# A nanobody against a MalT-like TPR region domain-containing protein

The target is a MalT-like TPR region domain-containing protein from leotiomyceta.

Target sequence: MRETVGERDFYTANVAHKIAEHLIRLGRNEEAIAMINDALEIWSVDPNAHKNEIARTTFLKGKLLSDMGEMQKASIAFRVACGLRKDITKEARDLNSLTMEDFDEIVAFWAR

Starting nanobody, numbered sequentially along the chain: QVQLQESGGGLVQPGGSLRLSCAASGDLSDNLKMGWYRQAPGHQRELVAVKGQRYFTKYTESVKGRFTISRDNARKMVYLQMNSLKPEDTAVYYCNAVDPLKPLIGDENYDYWGQGTQVTVSS

Predicted complex (target, then binder):
């Protein structure tokens, strides 16, 4: 894979996120983590251009890690996700009040 | 706290090969990009190669086709295979790890460097 990640590759990252949601529903947590990390790697080529997507996918990661008992890693993921959402929306919300819907609404409709 | 330790530098003749290794330890995130920079005397430190966990790979133009970066994520290692070495490759080579997400939220603990290993290419 070259350094450049084109528009089709960011589309691939959104698909990876949605596959991860499905894998979580199936209880395939390790595969879901792998898909999440794939999506985040693609976004991380130009992270400032993809803050909205990074926030949503990182929040999903935090929830999954928390369910898996990985509390320190989950805390890091939640800090990133919530910090980004706060910067995007200008709304400070308590972590316990946030759901995936709060992050779906900050990404493009077709990526939901 | 990420710690990086390089090895594998040395003196080699033009056309020769070296393999640099970097062992990473500490609190490694799943999102680290890892790679190699080099600095020759009187020059700025420059990127040589960087690799993401799975997909992203980038090389500076002058090393393409001669150098190969690879990672062993299970062993927390990153490698630089350097073939067809030239005198202009002479430099201190530094291992680097970057968490690309932490700067987005103002976290200053995102960028880590090794101490460097000397590579000298001369006849």
């Amino acid at each position: 894979m070259r350094e450049t990640v084109g528009e089709r590759d960011f589309y691939t990252a959104n698909v990876a996120h949605k596959i991860a949601e499905h894998l979580i529903r199936l209880g395939r947590n390790e595969e879901a983590i792998a898909m999440i990390n794939d999506a985040l790697e693609i976004w991380s080529v130009d992270p400032n251009a993809h803050k909205n997507e990074i926030a949503r996918t990182t929040f999903l990661k935090g929830k999954l890690l928390s369910d898996m008992g990985e509390m320190q890693k989950a805390s890091i993921a939640f800090r990133v996700a919530c910090g980004l959402r706060k910067d995007i929306t200008k709304e400070a919300r308590d972590l316990n009040s946030l759901t995936m819907e709060d992050f779906d609404e900050i990404v493009a409709f077709w990526a939901r | 706290q990420v710690q990086l330790q390089e090895s594998g530098g040395g003196l080699v003749q033009p056309g020769g090969s070296l393999r640099l290794s970097c062992a990473a330890s500490g609190d490694l995130s799943d999102n680290l990009k890892m790679g190699w920079y080099r600095q020759a005397p009187g020059h700025q430190r420059e990127l040589v190669a960087v690799k993401g966990q799975r997909y992203f790979t980038k090389y500076t133009e002058s090393v393409k086709g001669r150098f190969t970066i690879s990672r062993d994520n299970a062993r927390k290692m990153v490698y630089l295979q350097m073939n067809s070495l030239k005198p202009e490759d002479t430099a201190v080579y530094y291992c680097n790890a970057v968490d690309p997400l932490k700067p987005l939220i103002g976290d200053e603990n995102y960028d880590y460097w090794g101490q460097g290993t000397q590579v000298t290419v001369s006849s």

All structures and binding effects described here come from computed models of the complex, and none has been measured.

## CDR1 and CDR2 along the target's N37–V45 stretch

Round 1 makes the substitution Y55F in CDR2 of the starting nanobody. Y55 lies against target D38 and E41, with a backbone hydrogen bond to E41. What happens without its hydroxyl?

Prediction: The modelled interface improves, and this design becomes the template for further substitutions. F55 keeps those contacts and adds target I42, a hydrophobic neighbour that probably suits the less polar ring.

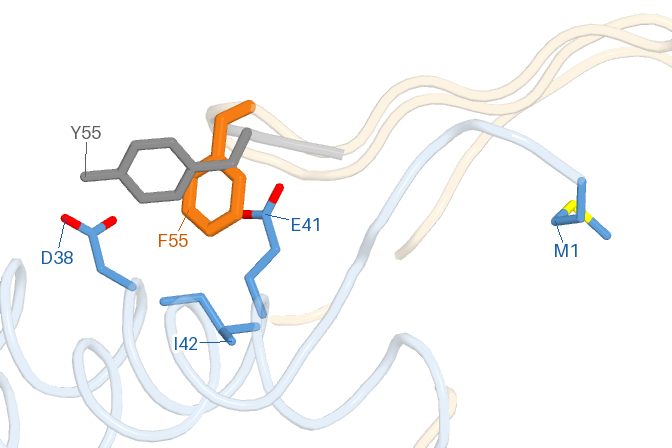
Y55F beside target D38, E41 and I42, with the old side chain in gray, the new one in orange and target residues in blue. Dashes in these pictures mark polar contacts in a single prediction; the text follows the consensus of the predictions, so the two can differ.

In CDR1, D30 forms a salt bridge with target K61. Round 2 tries D30E: how does the same charge fare on a longer side chain?

Prediction: Computed binding goes down, so D30 stays. E30 keeps the bridge and adds a hydrogen bond to target N37, which leaves the decline unexplained by contacts. Glutamate's extra flexibility may carry a cost.

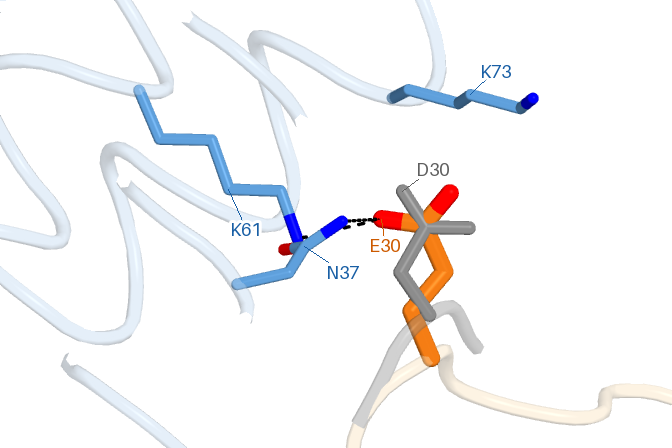
D30E with target N37, K61 and K73.

Round 3 combines D30N+F55Y, neutralizing the partner of target K61 and restoring the hydroxyl beside target D38, E41 and I42. What is the net effect?

Prediction: The pair is inferior by the score and is dropped. Y55 gains a hydrogen bond to target D38, but N30 has no lasting hold on the target. The lost salt bridge and the return to tyrosine may both contribute.

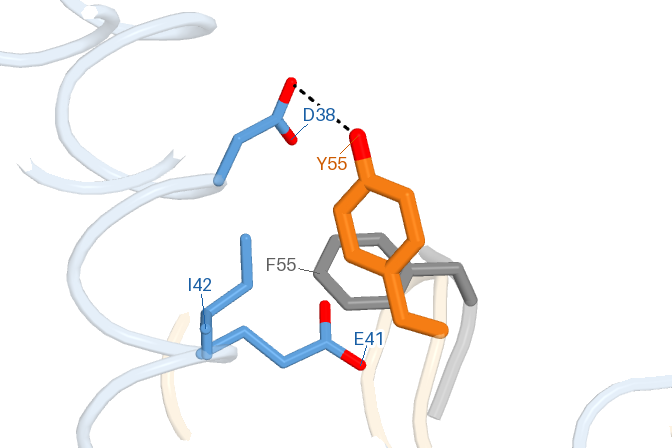
F55Y with target D38, E41 and I42.

Q53 in CDR2 meets the target through a backbone hydrogen bond to E41. What does a positive charge do here, with Q53R in round 4?

Prediction: It is predicted to boost binding, and R53 joins the template. Arginine keeps the backbone bond, rests against target N37 and forms a salt bridge with target D38. Its reach and charge seem well matched to this acidic patch.

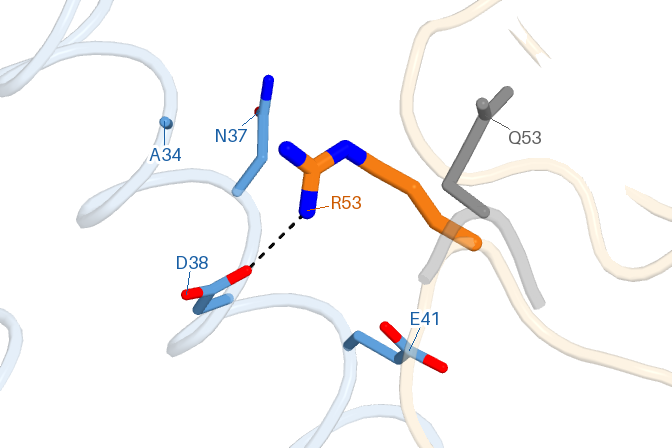
Q53R with target N37, D38 and E41.

F56 also has a backbone hydrogen bond to target E41. Round 5 shrinks it with F56S: how much does the ring matter?

Prediction: Computed binding is essentially unchanged, and the template keeps F56. Serine preserves the backbone bond, nestles against target E41 and adds another hydrogen bond to it. The ring appears to be replaceable.

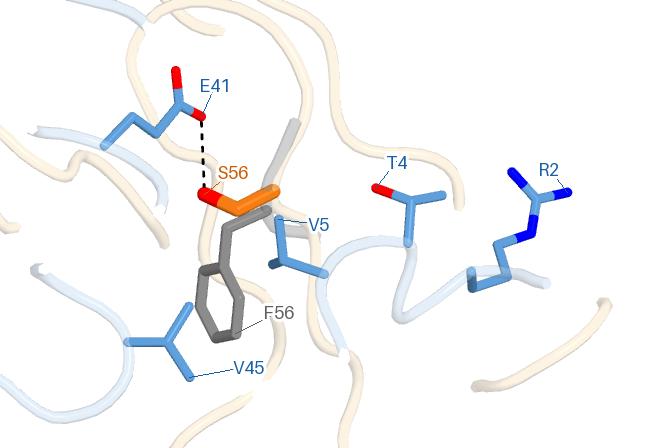
F56S with target E41 and V45.

Round 6 makes both neighbouring rings more polar with F55Y+F56H. F55 touches target D38, E41 and I42, and both residues have backbone bonds to E41. How does the interface respond?

Prediction: It deteriorates sharply in the model, and the pair is discarded. Y55 keeps its contacts, while H56 touches target E41 and V45 but lacks the backbone bond. Binder K33 also loses its hydrogen bond to the backbone of target S44. The loop may be seated less well, though neither substitution can take the blame alone.

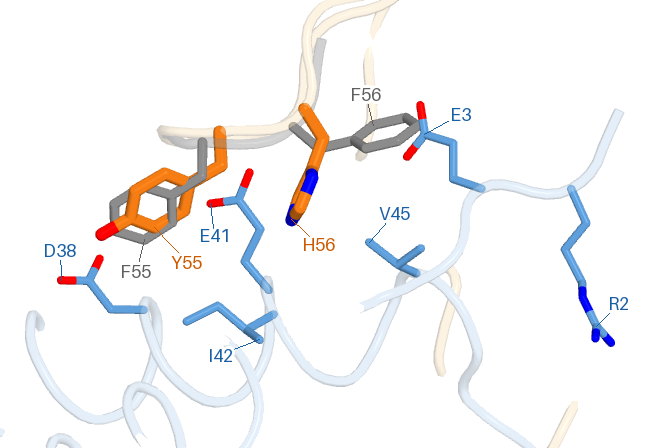
F55Y+F56H with target D38, E41, I42 and V45.

R53 and R54 each form a salt bridge with target D38, and R53 also touches target N37. Can R53K+R54T in round 7 do the same work?

Prediction: Computed binding falls steeply, so both arginines stay. The backbone bonds to target E41 survive and T54 hydrogen-bonds to D38, but both salt bridges and the N37 contact vanish. Losing that charge pairing is the likely cause.

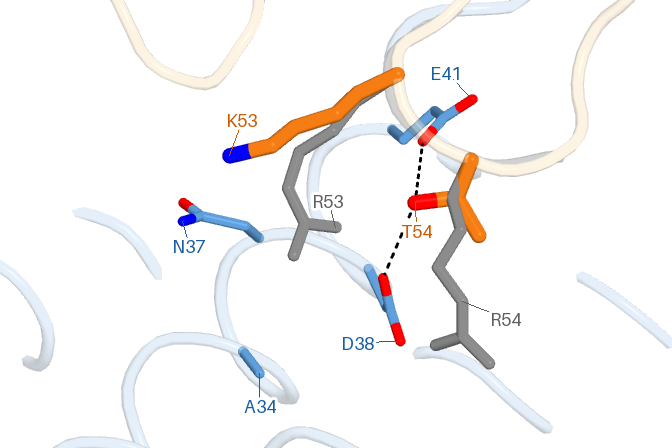
R53K+R54T with target N37, D38 and E41.

Round 8 returns to F56 and its backbone bond to target E41. What does the small, branched side chain of F56T do?

Prediction: The score barely moves, and F56 remains. T56 holds the backbone bond, adds another hydrogen bond to target E41 and touches target V45. As with serine, new polar contact may make up for the missing ring.

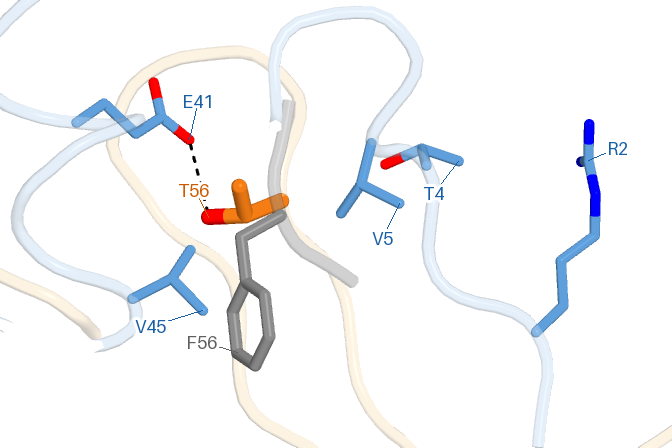
F56T with target E41 and V45.

In round 9, N31S+F56M changes two hydrogen-bonding residues: N31 bonds to the backbone of target N37, and F56 uses its own backbone to reach target E41. Which way does this go?

Prediction: Predicted binding is reduced, and neither substitution is kept. M56 retains the bond and touches target V45, whereas S31 falls out of regular contact. Since position 56 tolerates serine and threonine, the loss at 31 is a plausible cause, but it is not tested alone.

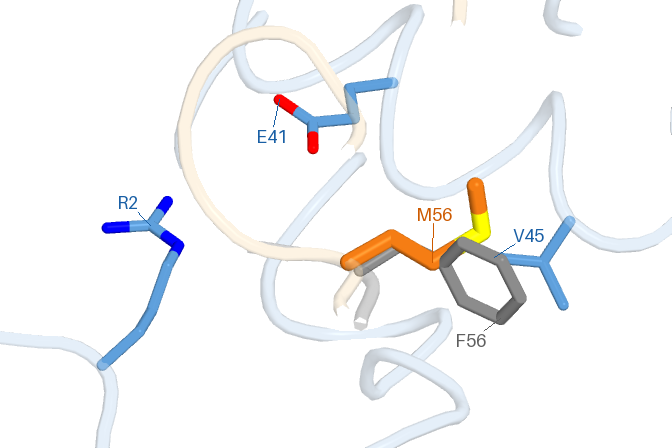
F56M with target E41 and V45.

D30 now rests against target N37 as well as pairing with target K61. What if round 10 puts an aromatic ring there, with D30Y?

Prediction: Computed binding drops substantially, and D30 is retained. Tyrosine still touches N37 but cannot form the salt bridge. Together with the glutamate result, this suggests that the site favors both negative charge and a short side chain.

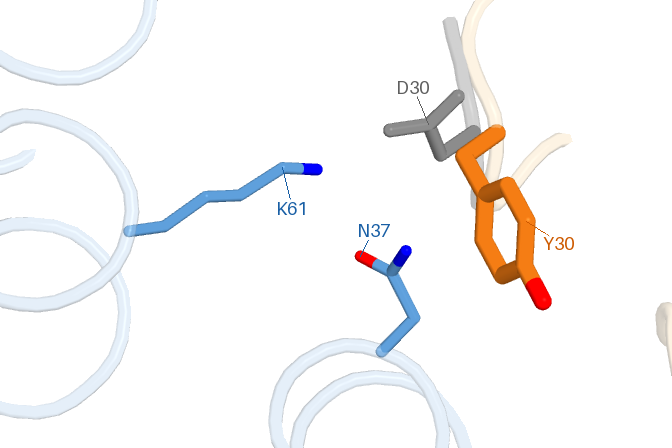
D30Y with target N37 and K61.

## The target's N-terminus and the R79 edge

Round 11 alters two distant sites with T57Y+D107N. T57 only grazes target M1, while D107 in CDR3 forms a salt bridge with target R79. How do the two changes add up?

Prediction: The modelled interface deteriorates, so the template stands. Y57 lies against target M1 and R2, with a hydrogen bond between its backbone and that of R2. N107 disengages, and binder I105 loses target R79 and G83. The losses in CDR3 probably outweigh the gains at the terminus.

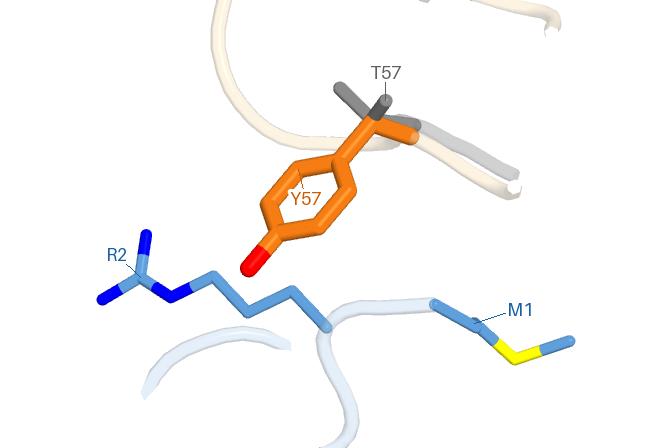
T57Y with target M1 and R2.

K58 also just brushes target M1. What comes of the large ring introduced by K58W in round 12?

Prediction: Computed binding holds about level, and K58 stays. W58 settles against target R2, but contact with this possibly mobile end of the chain seems to be worth little.

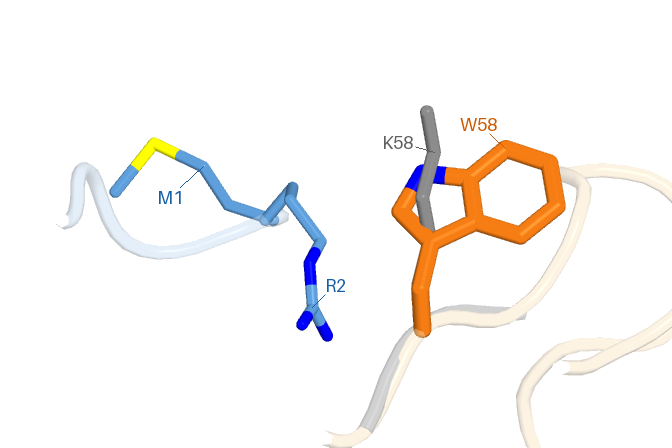
K58W with target M1 and R2.

## The CDR3 patch and the surface around E41 and S44

L104 sits among target P47, N48, K51 and L84, and N31 bonds to the backbone of target N37. What follows from N31D+L104F in round 13?

Prediction: The combination is predicted to diminish binding and is set aside. D31 gains a salt bridge with target K61, but F104 loses target N48. Nearby, binder I105 leaves target G83 and L84, and binder D107 loses its bridge to target R79. The larger ring may displace CDR3, although its effect is not isolated.

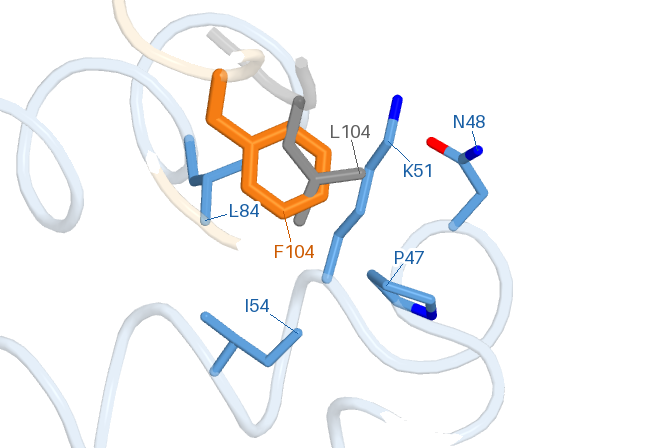
L104F with target P47, N48, K51 and L84.

Round 14 pairs G52P+D107W. G52 in CDR2 makes only glancing contact with target E41, and D107 bridges to target R79. What do a rigid residue and a bulky one bring?

Prediction: This design is far inferior by the score and goes no further. P52 touches target E41 and W107 lies on target I76 and R79, but the salt bridge is gone, as is the backbone bond from binder F56 to E41. Proline may distort CDR2 while tryptophan gives up the charge pairing.

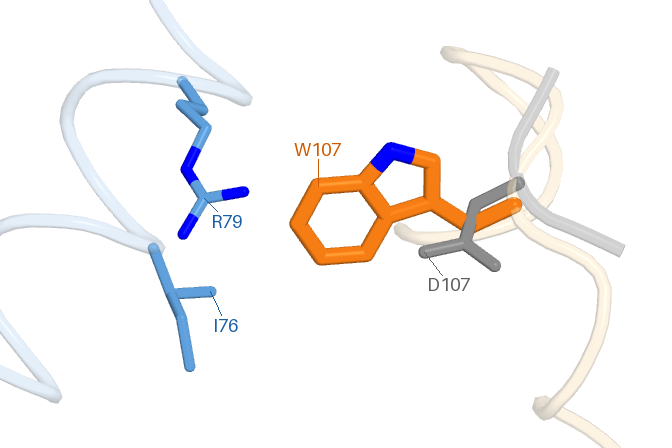
D107W with target I76 and R79.

Round 15 changes only that glycine at the edge of target E41. How does G52N fare?

Prediction: There is no clear change in computed binding, and G52 stays. N52 touches E41 and binder D30 gains a bridge to target K73, but binder K33 and R53 lose their hydrogen bonds to target S44 and E41. The gains and losses appear to cancel.

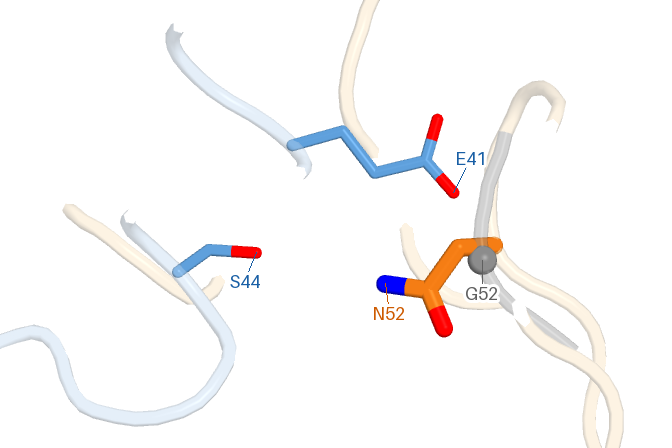
G52N with target E41 and S44.

L101 in CDR3 leans on target I54. Can a smaller, more polar residue serve, as with L101T in round 16?

Prediction: Predicted binding is reduced, so leucine remains. T101 still touches I54, and no lost contact accounts for the result. Threonine probably covers this hydrophobic surface less fully.

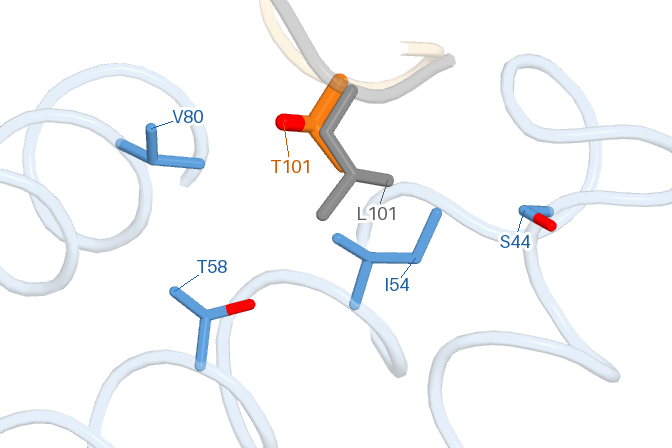
L101T with target I54 and V80.

Next door, K102 makes no consistent contact with the target. Does K102L in round 17 make any difference?

Prediction: Computed binding goes up, and L102 enters the template. Leucine only skims target I76, R79 and V80, while binder D30 gains a bridge to target K73. Removing a positive charge near R79 and offering a nonpolar side chain to I76 and V80 may both help.

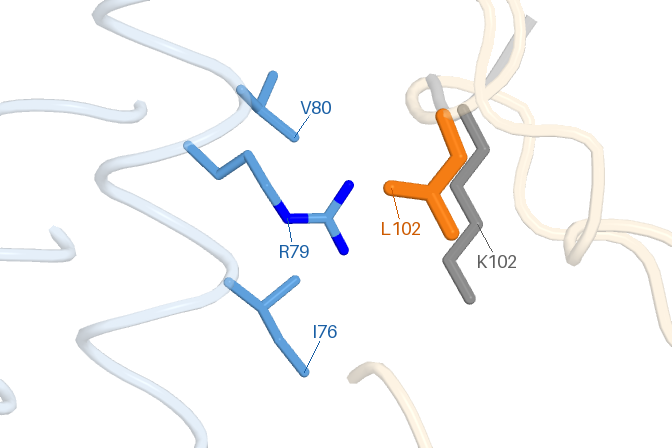
K102L with target I76, R79 and V80.

Round 18 brings K33F+P103R. K33 in CDR1 hydrogen-bonds to the backbone of target S44, while P103 in CDR3 has no stable partner on the target. What does this exchange yield?

Prediction: Predicted binding is improved, and both substitutions are kept. F33 trades the hydrogen bond for ring contact with target E41 and S44, and R103 remains without a partner. Binder L101 now reaches target V80, and binder L102 settles on target I76. Closer packing is a likely reason, but the credit cannot be divided between the two changes.

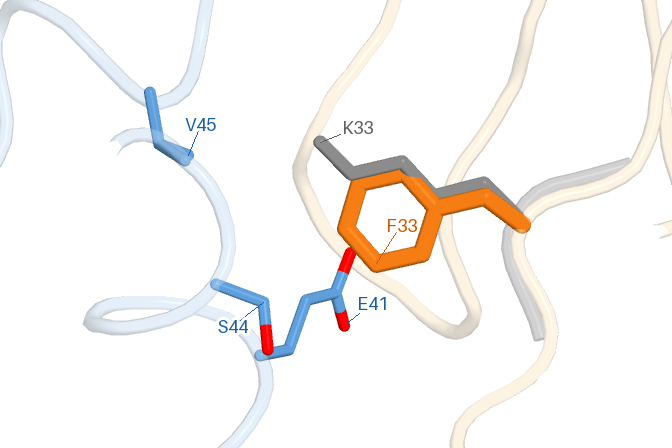
K33F with target E41, S44 and V45.

## The interface as a whole

The best design carries K33F+Q53R+Y55F+K102L+P103R. It is far superior to the starting nanobody by the score, and its interface is predicted with confidence.

Final sequence: QVQLQESGGGLVQPGGSLRLSCAASGDLSDNLFMGWYRQAPGHQRELVAVKGRRFFTKYTESVKGRFTISRDNARKMVYLQMNSLKPEDTAVYYCNAVDPLLRLIGDENYDYWGQGTQVTVSS

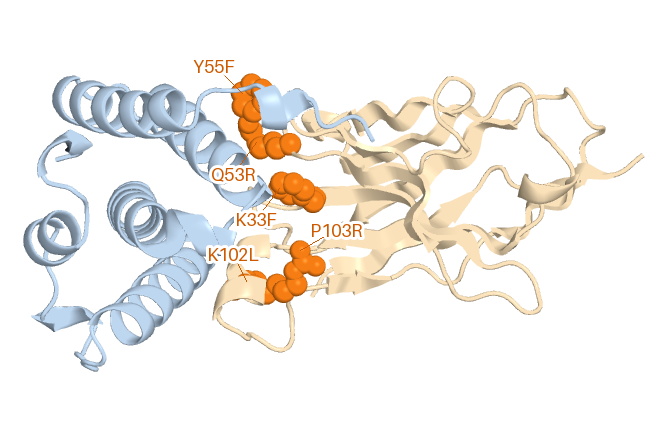
The final complex, with the target in pale blue, the binder in pale orange and the side chains that differ from the start as orange spheres.

The predictions favor a CDR2 whose backbone, at positions 53 to 56, hydrogen-bonds to target E41. They favor arginines at 53 and 54 near target D38, although only R54 keeps that salt bridge in the final model, and phenylalanine over tyrosine at 55 beside target I42. Position 56 is more permissive, accepting serine or threonine. In CDR1, they favor a short, acidic D30 facing target K61 and K73, and F33, introduced together with R103, fits against target E41 and S44.

In CDR3, the models favor aliphatic side chains: L101, L102, L104 and I105 cover a patch that includes target I54, I76, V80 and L84, with binder D107 pairing with target R79 at its edge. They argue against giving up the salt bridges to target D38, K61 or R79, disturbing the CDR2 backbone bonds, or replacing L101 with a small polar residue. Extra bulk at the target's N-terminus brings no predicted benefit.